Interviewer: A lone phenylalanine sits among the glutamines on one helical face of our target, prefoldin subunit beta from Euryarchaeota.

The target sequence: MPENIQQELMQFQQLQSQYQIIVSQLQSLKLEINETEAALAELSKTENPVVYKSIGSILVKSEKADMLDDLNKKKESISIRITTIEKQEDRVKKKLEEMQKNLQKALGGQPASS

The starting minibinder, of 82 residues: SSLLEEIKRIFQRMLQRHQRPLRQYEERYREVQRRGGEGSEEEKEALEEIIELLKELIQDVEEIIETIEEQEEEEEEEEEEE

Predicted complex (target, then binder):
């Protein structure tokens, strides 16, 4: 295999693997924010000022207002992380598209007569 | 040609590596759809976005494989004519 094509293939493979990791991270964050939003929604349904927070296998008595504050702060933190990862996803995807075009030219553009 | 076939196998393995995560996200999507409930619409929308990203990645690899197959067909036609 020509070394210039081998280098391009290795770089493309590495970037494809990196992109998959980024997508997995994004999926995990989107799941976490959905769970946080679901918790906020359920907490908002109760009028009881006392709730119970699960810490491992133990339930700890907590104030509804404190729990709402904690969950909203968690939601904001996750939202910032999602925005950061989305920007990274966009940059890597654009680079992959550029490399794909270059590989297609290198593999399919050679004239049969030359 | 031996070179084009070797390169095609590399991209075919890449394709296979992406298809398993895609199927896992699609199964999760169907599970969320069956359960419903609070927050299910938001989770479905997030999963749709992730699934679309992976499908675009897979399509890019499929287009490269198609280019290789077109080149292989041209090389075989030239060899048969000689």
């Amino acid at each position: 295999m020509p070394e210039n094509i081998q280098q391009e293939l290795m770089q493309f493979q590495q970037l494809q693997s990196q992109y998959q990791i980024i997508v997995s991270q994004l999926q995990s964050l989107k799941l976490e924010i959905n769970e946080t939003e679901a918790a906020l929604a359920e907490l908002s349904k109760t009028e009881n000022p006392v709730v119970y927070k699960s810490i491992g296998s133990i339930l700890v008595k907590s104030e509804k207002a404190d729990m709402l504050d904690d969950l909203n702060k968690k939601k904001e933190s996750i939202s910032i992380r999602i925005t950061t990862i989305e920007k990274q996803e966009d940059r890597v995807k654009k680079k992959l598209e550029e490399m794909q075009k270059n590989l297609q030219k290198a593999l399919g553009g050679q004239p049969a007569s030359s | 040609s031996s070179l084009l076939e070797e390169i095609k196998r590399i991209f075919q393995r890449m394709l296979q590596r992406h298809q398993r995560p895609l199927r896992q996200y699609e199964e999760r999507y169907r599970e969320v759809q069956r359960r419903g409930g609070e927050g299910s619409e938001e989770e479905k929308e997030a999963l749709e976005e992730i699934i679309e990203l992976l499908k675009e990645l897979i399509q890019d690899v499929e287009e490269i494989i198609e280019t290789i197959e077109e080149q292989e067909e041209e090389e075989e036609e030239e060899e048969e004519e000689e």

What kind of evidence do we have?

Designer: Every structure and binding effect here is a computed prediction, and none is an experimental finding.

Interviewer: With R to D at position 17, E to Q at 63 and I to S at 64, would the binder hold more firmly?

Designer: The original residues hydrogen-bond to target Q20, Q100 and Q104, with binder I64 against target F12 and Q100. The predicted hold is far weaker, and no reliable pose emerges. Serine may leave that phenylalanine uncovered, though any of the three mutations could contribute.

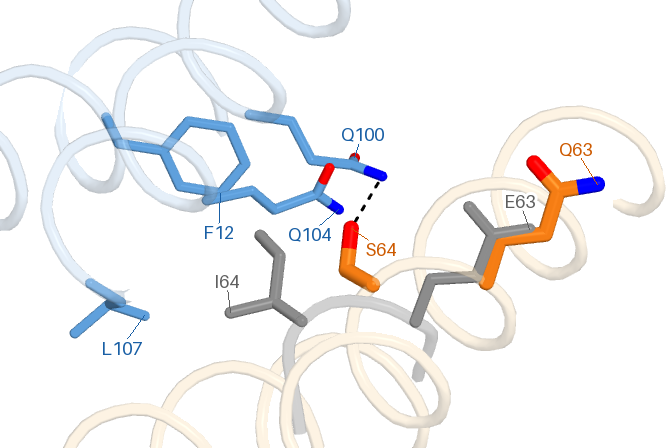
I to S at 64 and E to Q at 63, old side chains gray and new orange, with target F12, Q100 and Q104 in blue. Throughout, dashed lines are the polar contacts of just the one model drawn; the description keeps to bonds found in a majority of the models.

Interviewer: Would L to Y at position 3 and I to L at 64 disrupt binding?

Designer: Binder L3 touches target M1 and P2, and binder I64 touches target F12 and Q100. Predicted binding improves greatly, making this mutant the incumbent, our best so far. Tyrosine keeps the same partners, while leucine adds target L103 and Q104. That broader packing probably helps, but neither mutation is tested alone.

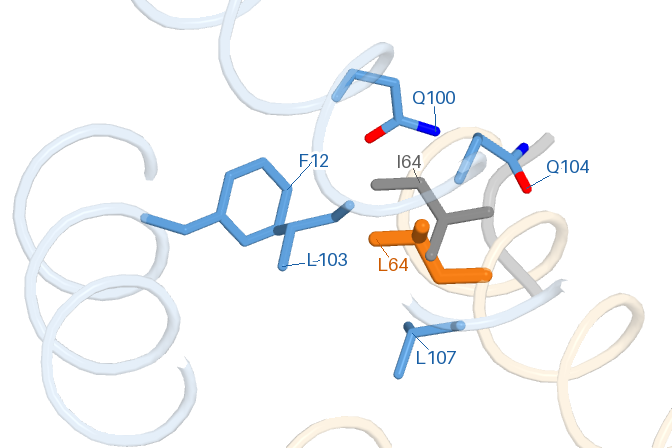
I to L at 64, with target F12, Q100, L103 and Q104.

Interviewer: What happens to affinity with L to A at position 4, A to M at 46 and E to L at 63?

Designer: Binder A46 rests on target L31, while the others only graze the target. Predicted affinity falls. Methionine adds target Q27, but the binder's first helix loses packing on target F12 and Q16, which may matter more.

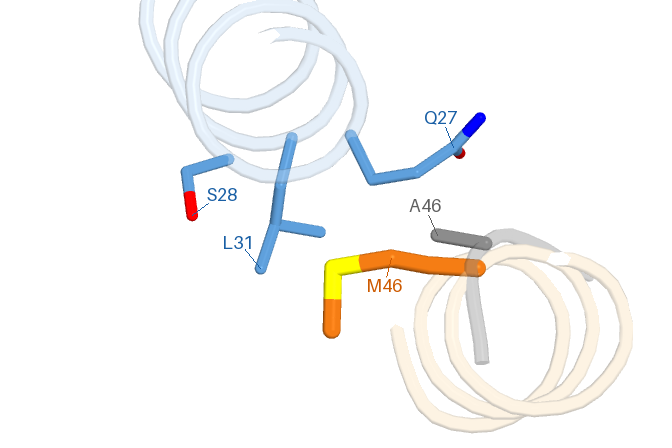
A to M at 46, with target Q27 and L31.

Interviewer: Would Y to V at position 3, H to Y at 18 and E to I at 43 give a firmer hold?

Designer: Position 3 covers target M1 and P2, 18 hydrogen-bonds to Q16 and Q20, and 43 meets L31. The modelled hold is much weaker, with no dependable structure to explain why.

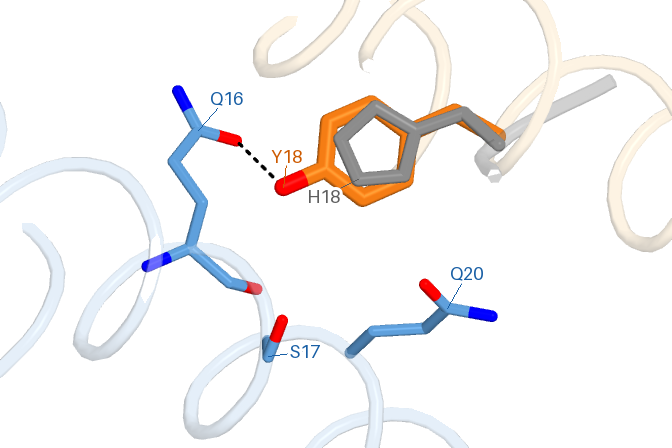
H to Y at 18, with target Q16 and Q20.

Interviewer: Would Y to F at position 25, L to F at 53 and V to I at 61 disrupt binding?

Designer: Binder L53 lies against target Y19 and V23, and the others make marginal contact. Yes, predicted binding suffers badly. Position 53 loses target Y19, while 61 settles against Q16. A rigid ring may fit poorly at 53.

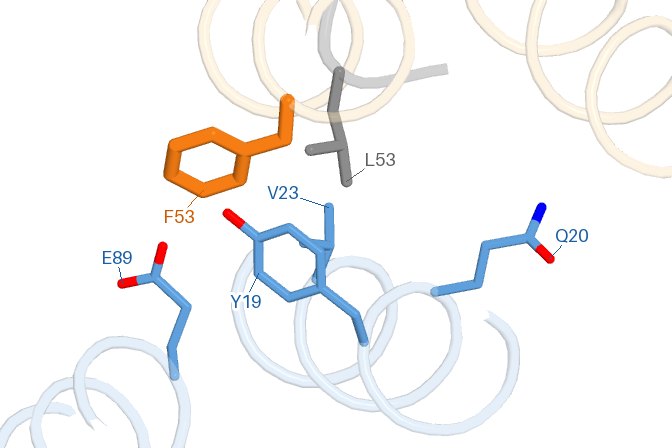
L to F at 53, with target Y19 and V23.

Interviewer: How does affinity respond to Y to L at position 3, L to S at 54 and E to Q at 63?

Designer: Position 3 meets target M1 and P2, 54 meets Q20, and 63 skims Q100 and Q104. Computed affinity falls. The new glutamine hydrogen-bonds to target Q100, but serine hardly reaches Q20, so lost packing is a possible cause.

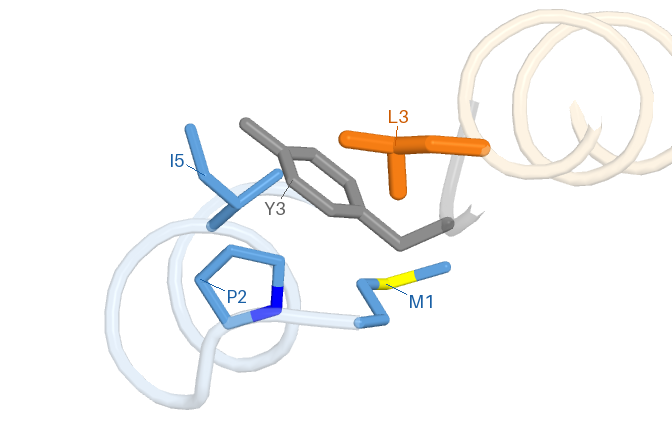
Y to L at 3, with target M1 and P2.

Interviewer: With just L to Q at position 57, would the binder hold more firmly?

Designer: That leucine lies against target Q16 and Y19, with a backbone hydrogen bond to Q16. Yes, the predicted hold is firmer, and this becomes the incumbent. Glutamine hydrogen-bonds to target Q20 and the backbone of Q16, packing against both. Its amide can donate and accept hydrogen bonds, which likely suits this polar patch.

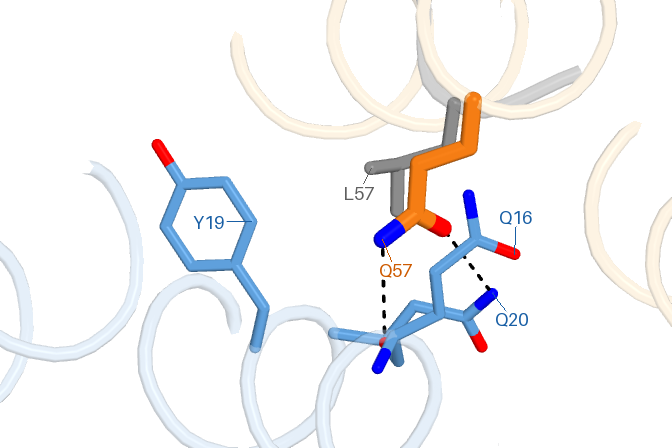
L to Q at 57, with target Q16, Y19 and Q20.

Interviewer: Would L to F at position 4, I to A at 50 and L to I at 54 disrupt binding?

Designer: Position 4 brushes target L107, 50 meets Q27, and 54 meets Q20. Yes, modelled binding weakens. Phenylalanine finds no steady partner, isoleucine keeps target Q20, and alanine scarcely reaches Q27, suggesting that 50 needs bulk.

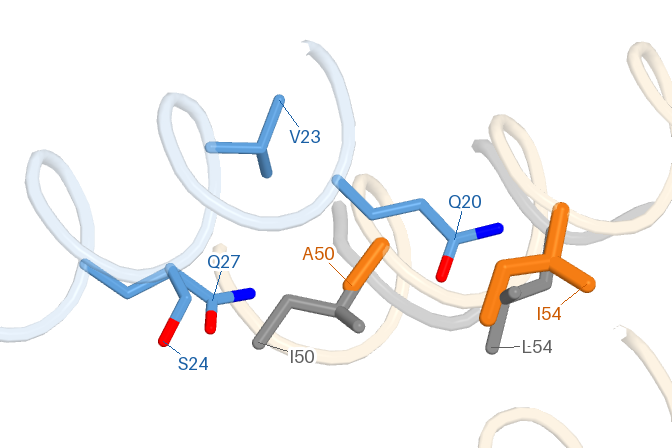
I to A at 50 and L to I at 54, with target Q20, V23 and Q27.

Interviewer: What happens to affinity with L to Y at position 53, L to T at 54 and I to V at 68?

Designer: The leucines together cover target Y19, Q20 and V23, and the isoleucine covers L107. Predicted affinity drops sharply. Tyrosine trades target Q20 for E89, while threonine and valine nearly lose contact. Both the ring and the shorter side chains could be costly.

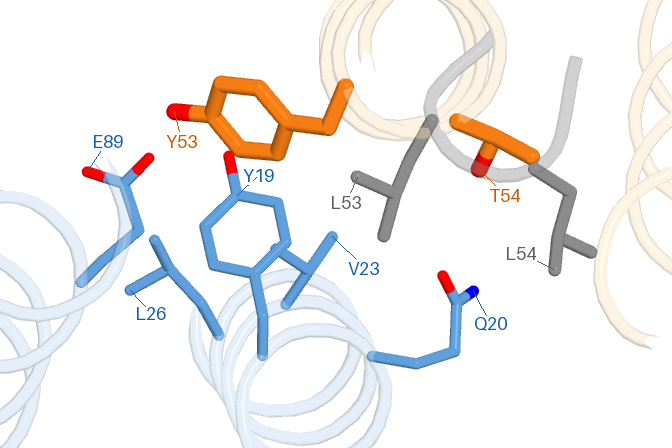
L to Y at 53 and L to T at 54, with target Y19, Q20, V23 and E89.

Interviewer: Would H to L at position 18, G to N at 39 and E to T at 63 tighten the hold?

Designer: The histidine hydrogen-bonds to target Q16 and Q20, the loop glycine has no steady partner, and the glutamate skims target Q100 and Q104. Yes, the predicted hold tightens, and all three enter the incumbent. Leucine lies against target Q16 and Q20, and asparagine reaches A38. Packing may compensate for the lost hydrogen bonds, though no single mutation can take the credit.

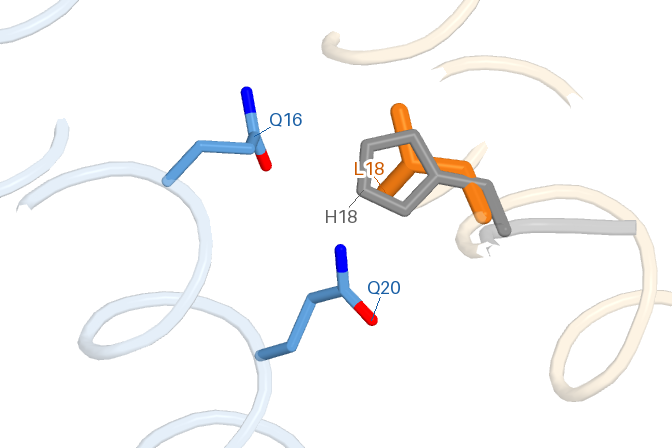
H to L at 18, with target Q16 and Q20, the old binder overlaid on the new pose.

Interviewer: Would A to L at position 46 disrupt binding?

Designer: The alanine touches target K30. Yes, computed binding weakens. Leucine adds target L31, but binder E38 loses its salt bridge to target K45, and binder Y25 leaves target Q27. The extra bulk may shift the binder.

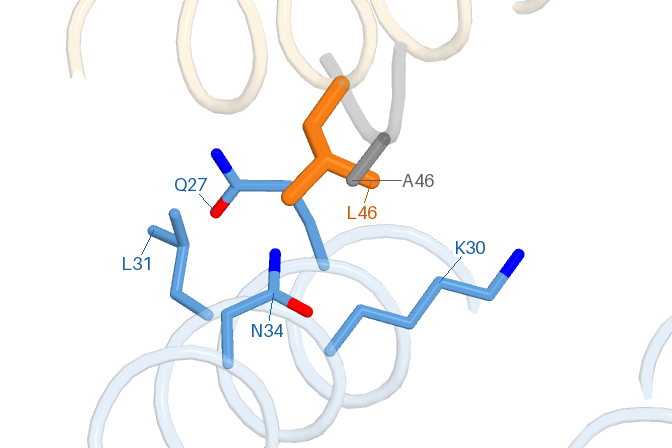
A to L at 46, with target K30 and L31.

Interviewer: Where does affinity go with I to F at position 7, M to Y at 14 and T to N at 63?

Designer: Position 7 contacts target M1, L9 and L107, 14 contacts F12, Q13 and Q16, and 63 is peripheral. Predicted affinity plunges, leaving no trustworthy pose. Perhaps the rings crowd a closely fitted surface.

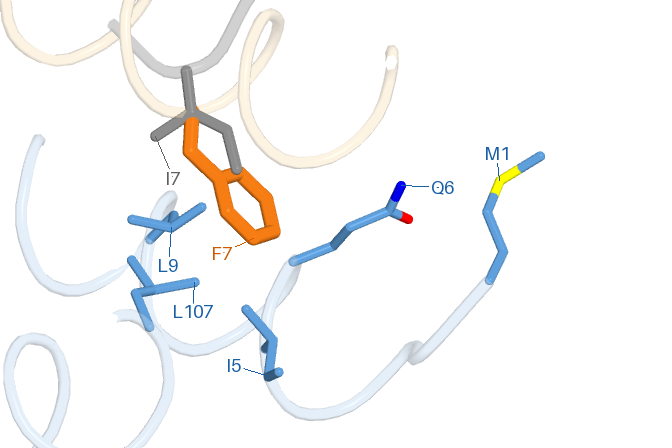
I to F at 7, with target M1, L9 and L107.

Interviewer: Would L to M at position 53 give a firmer hold?

Designer: In the incumbent, that leucine touches target E89. No, the predicted hold is about the same, so leucine stays. Methionine reaches target Y19, Q20 and V23, but the binder's first helix loses contacts, possibly cancelling the gain.

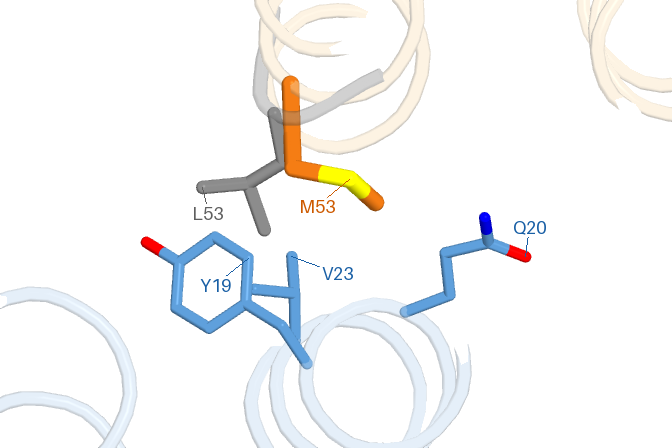
L to M at 53, with target Y19, Q20 and V23, the old binder overlaid on the new pose.

Interviewer: Would E to R at position 6, R to L at 17 and I to V at 50 disrupt binding?

Designer: Position 6 meets target M1, 17 grazes Q20, and 50 spans V23, L26 and Q27. Yes, predicted binding is severely disrupted. The binder's placement is too uncertain for contacts to explain it.

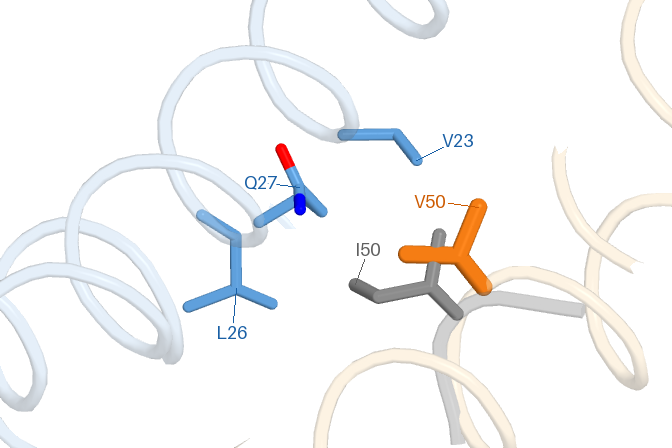
I to V at 50, with target V23, L26 and Q27, the mutant overlaid on the earlier pose.

Interviewer: What happens to affinity with E to K at position 6?

Designer: The glutamate rests against target M1. Modelled affinity holds steady, and the incumbent stays. Lysine only brushes that methionine, so neither this contact nor the charge seems critical.

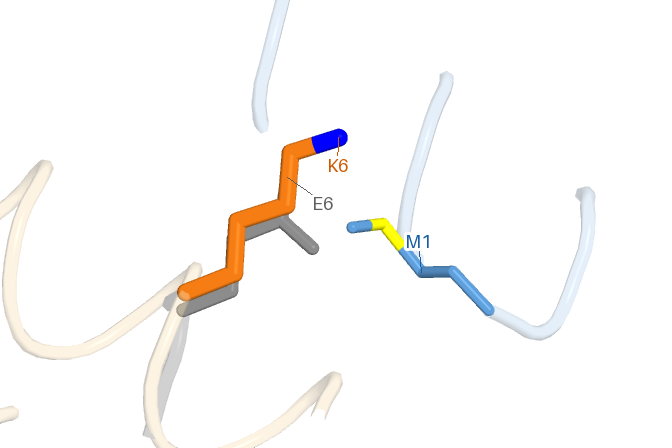
E to K at 6, with target M1.

Interviewer: With F to M at position 11, L to Y at 18 and E to L at 49, would the binder hold more firmly?

Designer: Position 11 covers target L9, F12 and L107, 18 meets Q16 and Q20, and 49 forms a salt bridge with K30. No, the predicted hold is far weaker. Methionine keeps only target L9, tyrosine hydrogen-bonds to Q16 but leaves Q20, and the salt bridge disappears. Each loss may contribute.

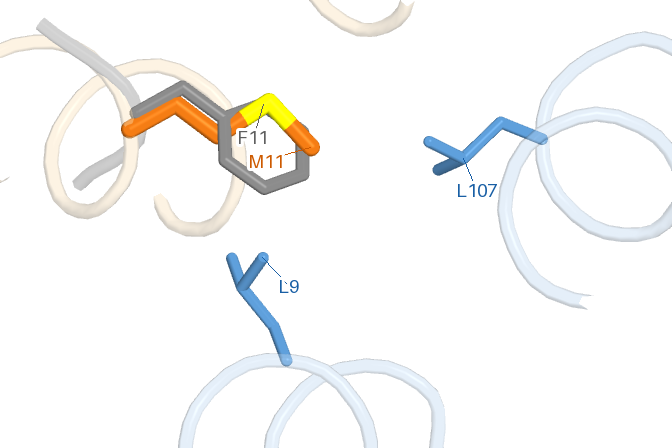
F to M at 11, with target L9 and L107, the old binder overlaid on the new pose.

Interviewer: Would R to F at position 17, Q to E at 71 and E to Y at 74 disrupt binding?

Designer: Position 17 grazes target Q20, 71 skims L107 through G109, and 74 has no stable contact. Yes, computed binding is far worse, with no credible pose. Such light contacts don't explain the loss.

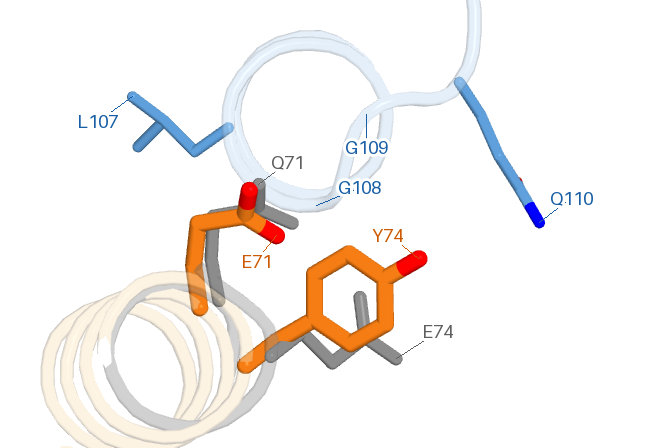
Q to E at 71 and E to Y at 74, with target L107, G108 and G109.

Interviewer: Which design is best overall?

Designer: The incumbent, carrying Y3, L18, N39, Q57, T63 and L64. It is predicted to bind far better than the start, with a confidently modelled interface.

Its sequence: SSYLEEIKRIFQRMLQRLQRPLRQYEERYREVQRRGGENSEEEKEALEEIIELLKEQIQDVETLIETIEEQEEEEEEEEEEE

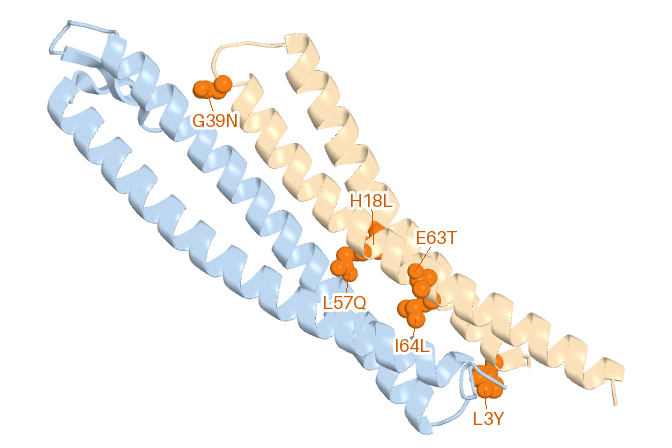
The final complex, target pale blue and binder pale orange, with side chains that differ from the start as orange spheres.

Interviewer: So what does this target want from a binder?

Designer: The predictions favor nonpolar packing around target L9, F12, L103 and L107, supplied by binder I7, F11, M14, L64 and I68. Beside target Q16 they favor glutamine at 57, the only gain traced to a single mutation. Tyrosine at 3, leucine at 18 and 64, asparagine at 39 and threonine at 63 are supported only in combination. Farther along, the favored design keeps sizeable aliphatic residues at 50, 53 and 54, a small one at 46, and glutamates at 38, 49 and 56 facing target K45, K30 and K93.

The predictions disfavor leucine at 46. Less certainly, because these changes come bundled with others, they disfavor rings at 53, tyrosine at 18, smaller residues at 50, 54 or 64, and replacing binder R17.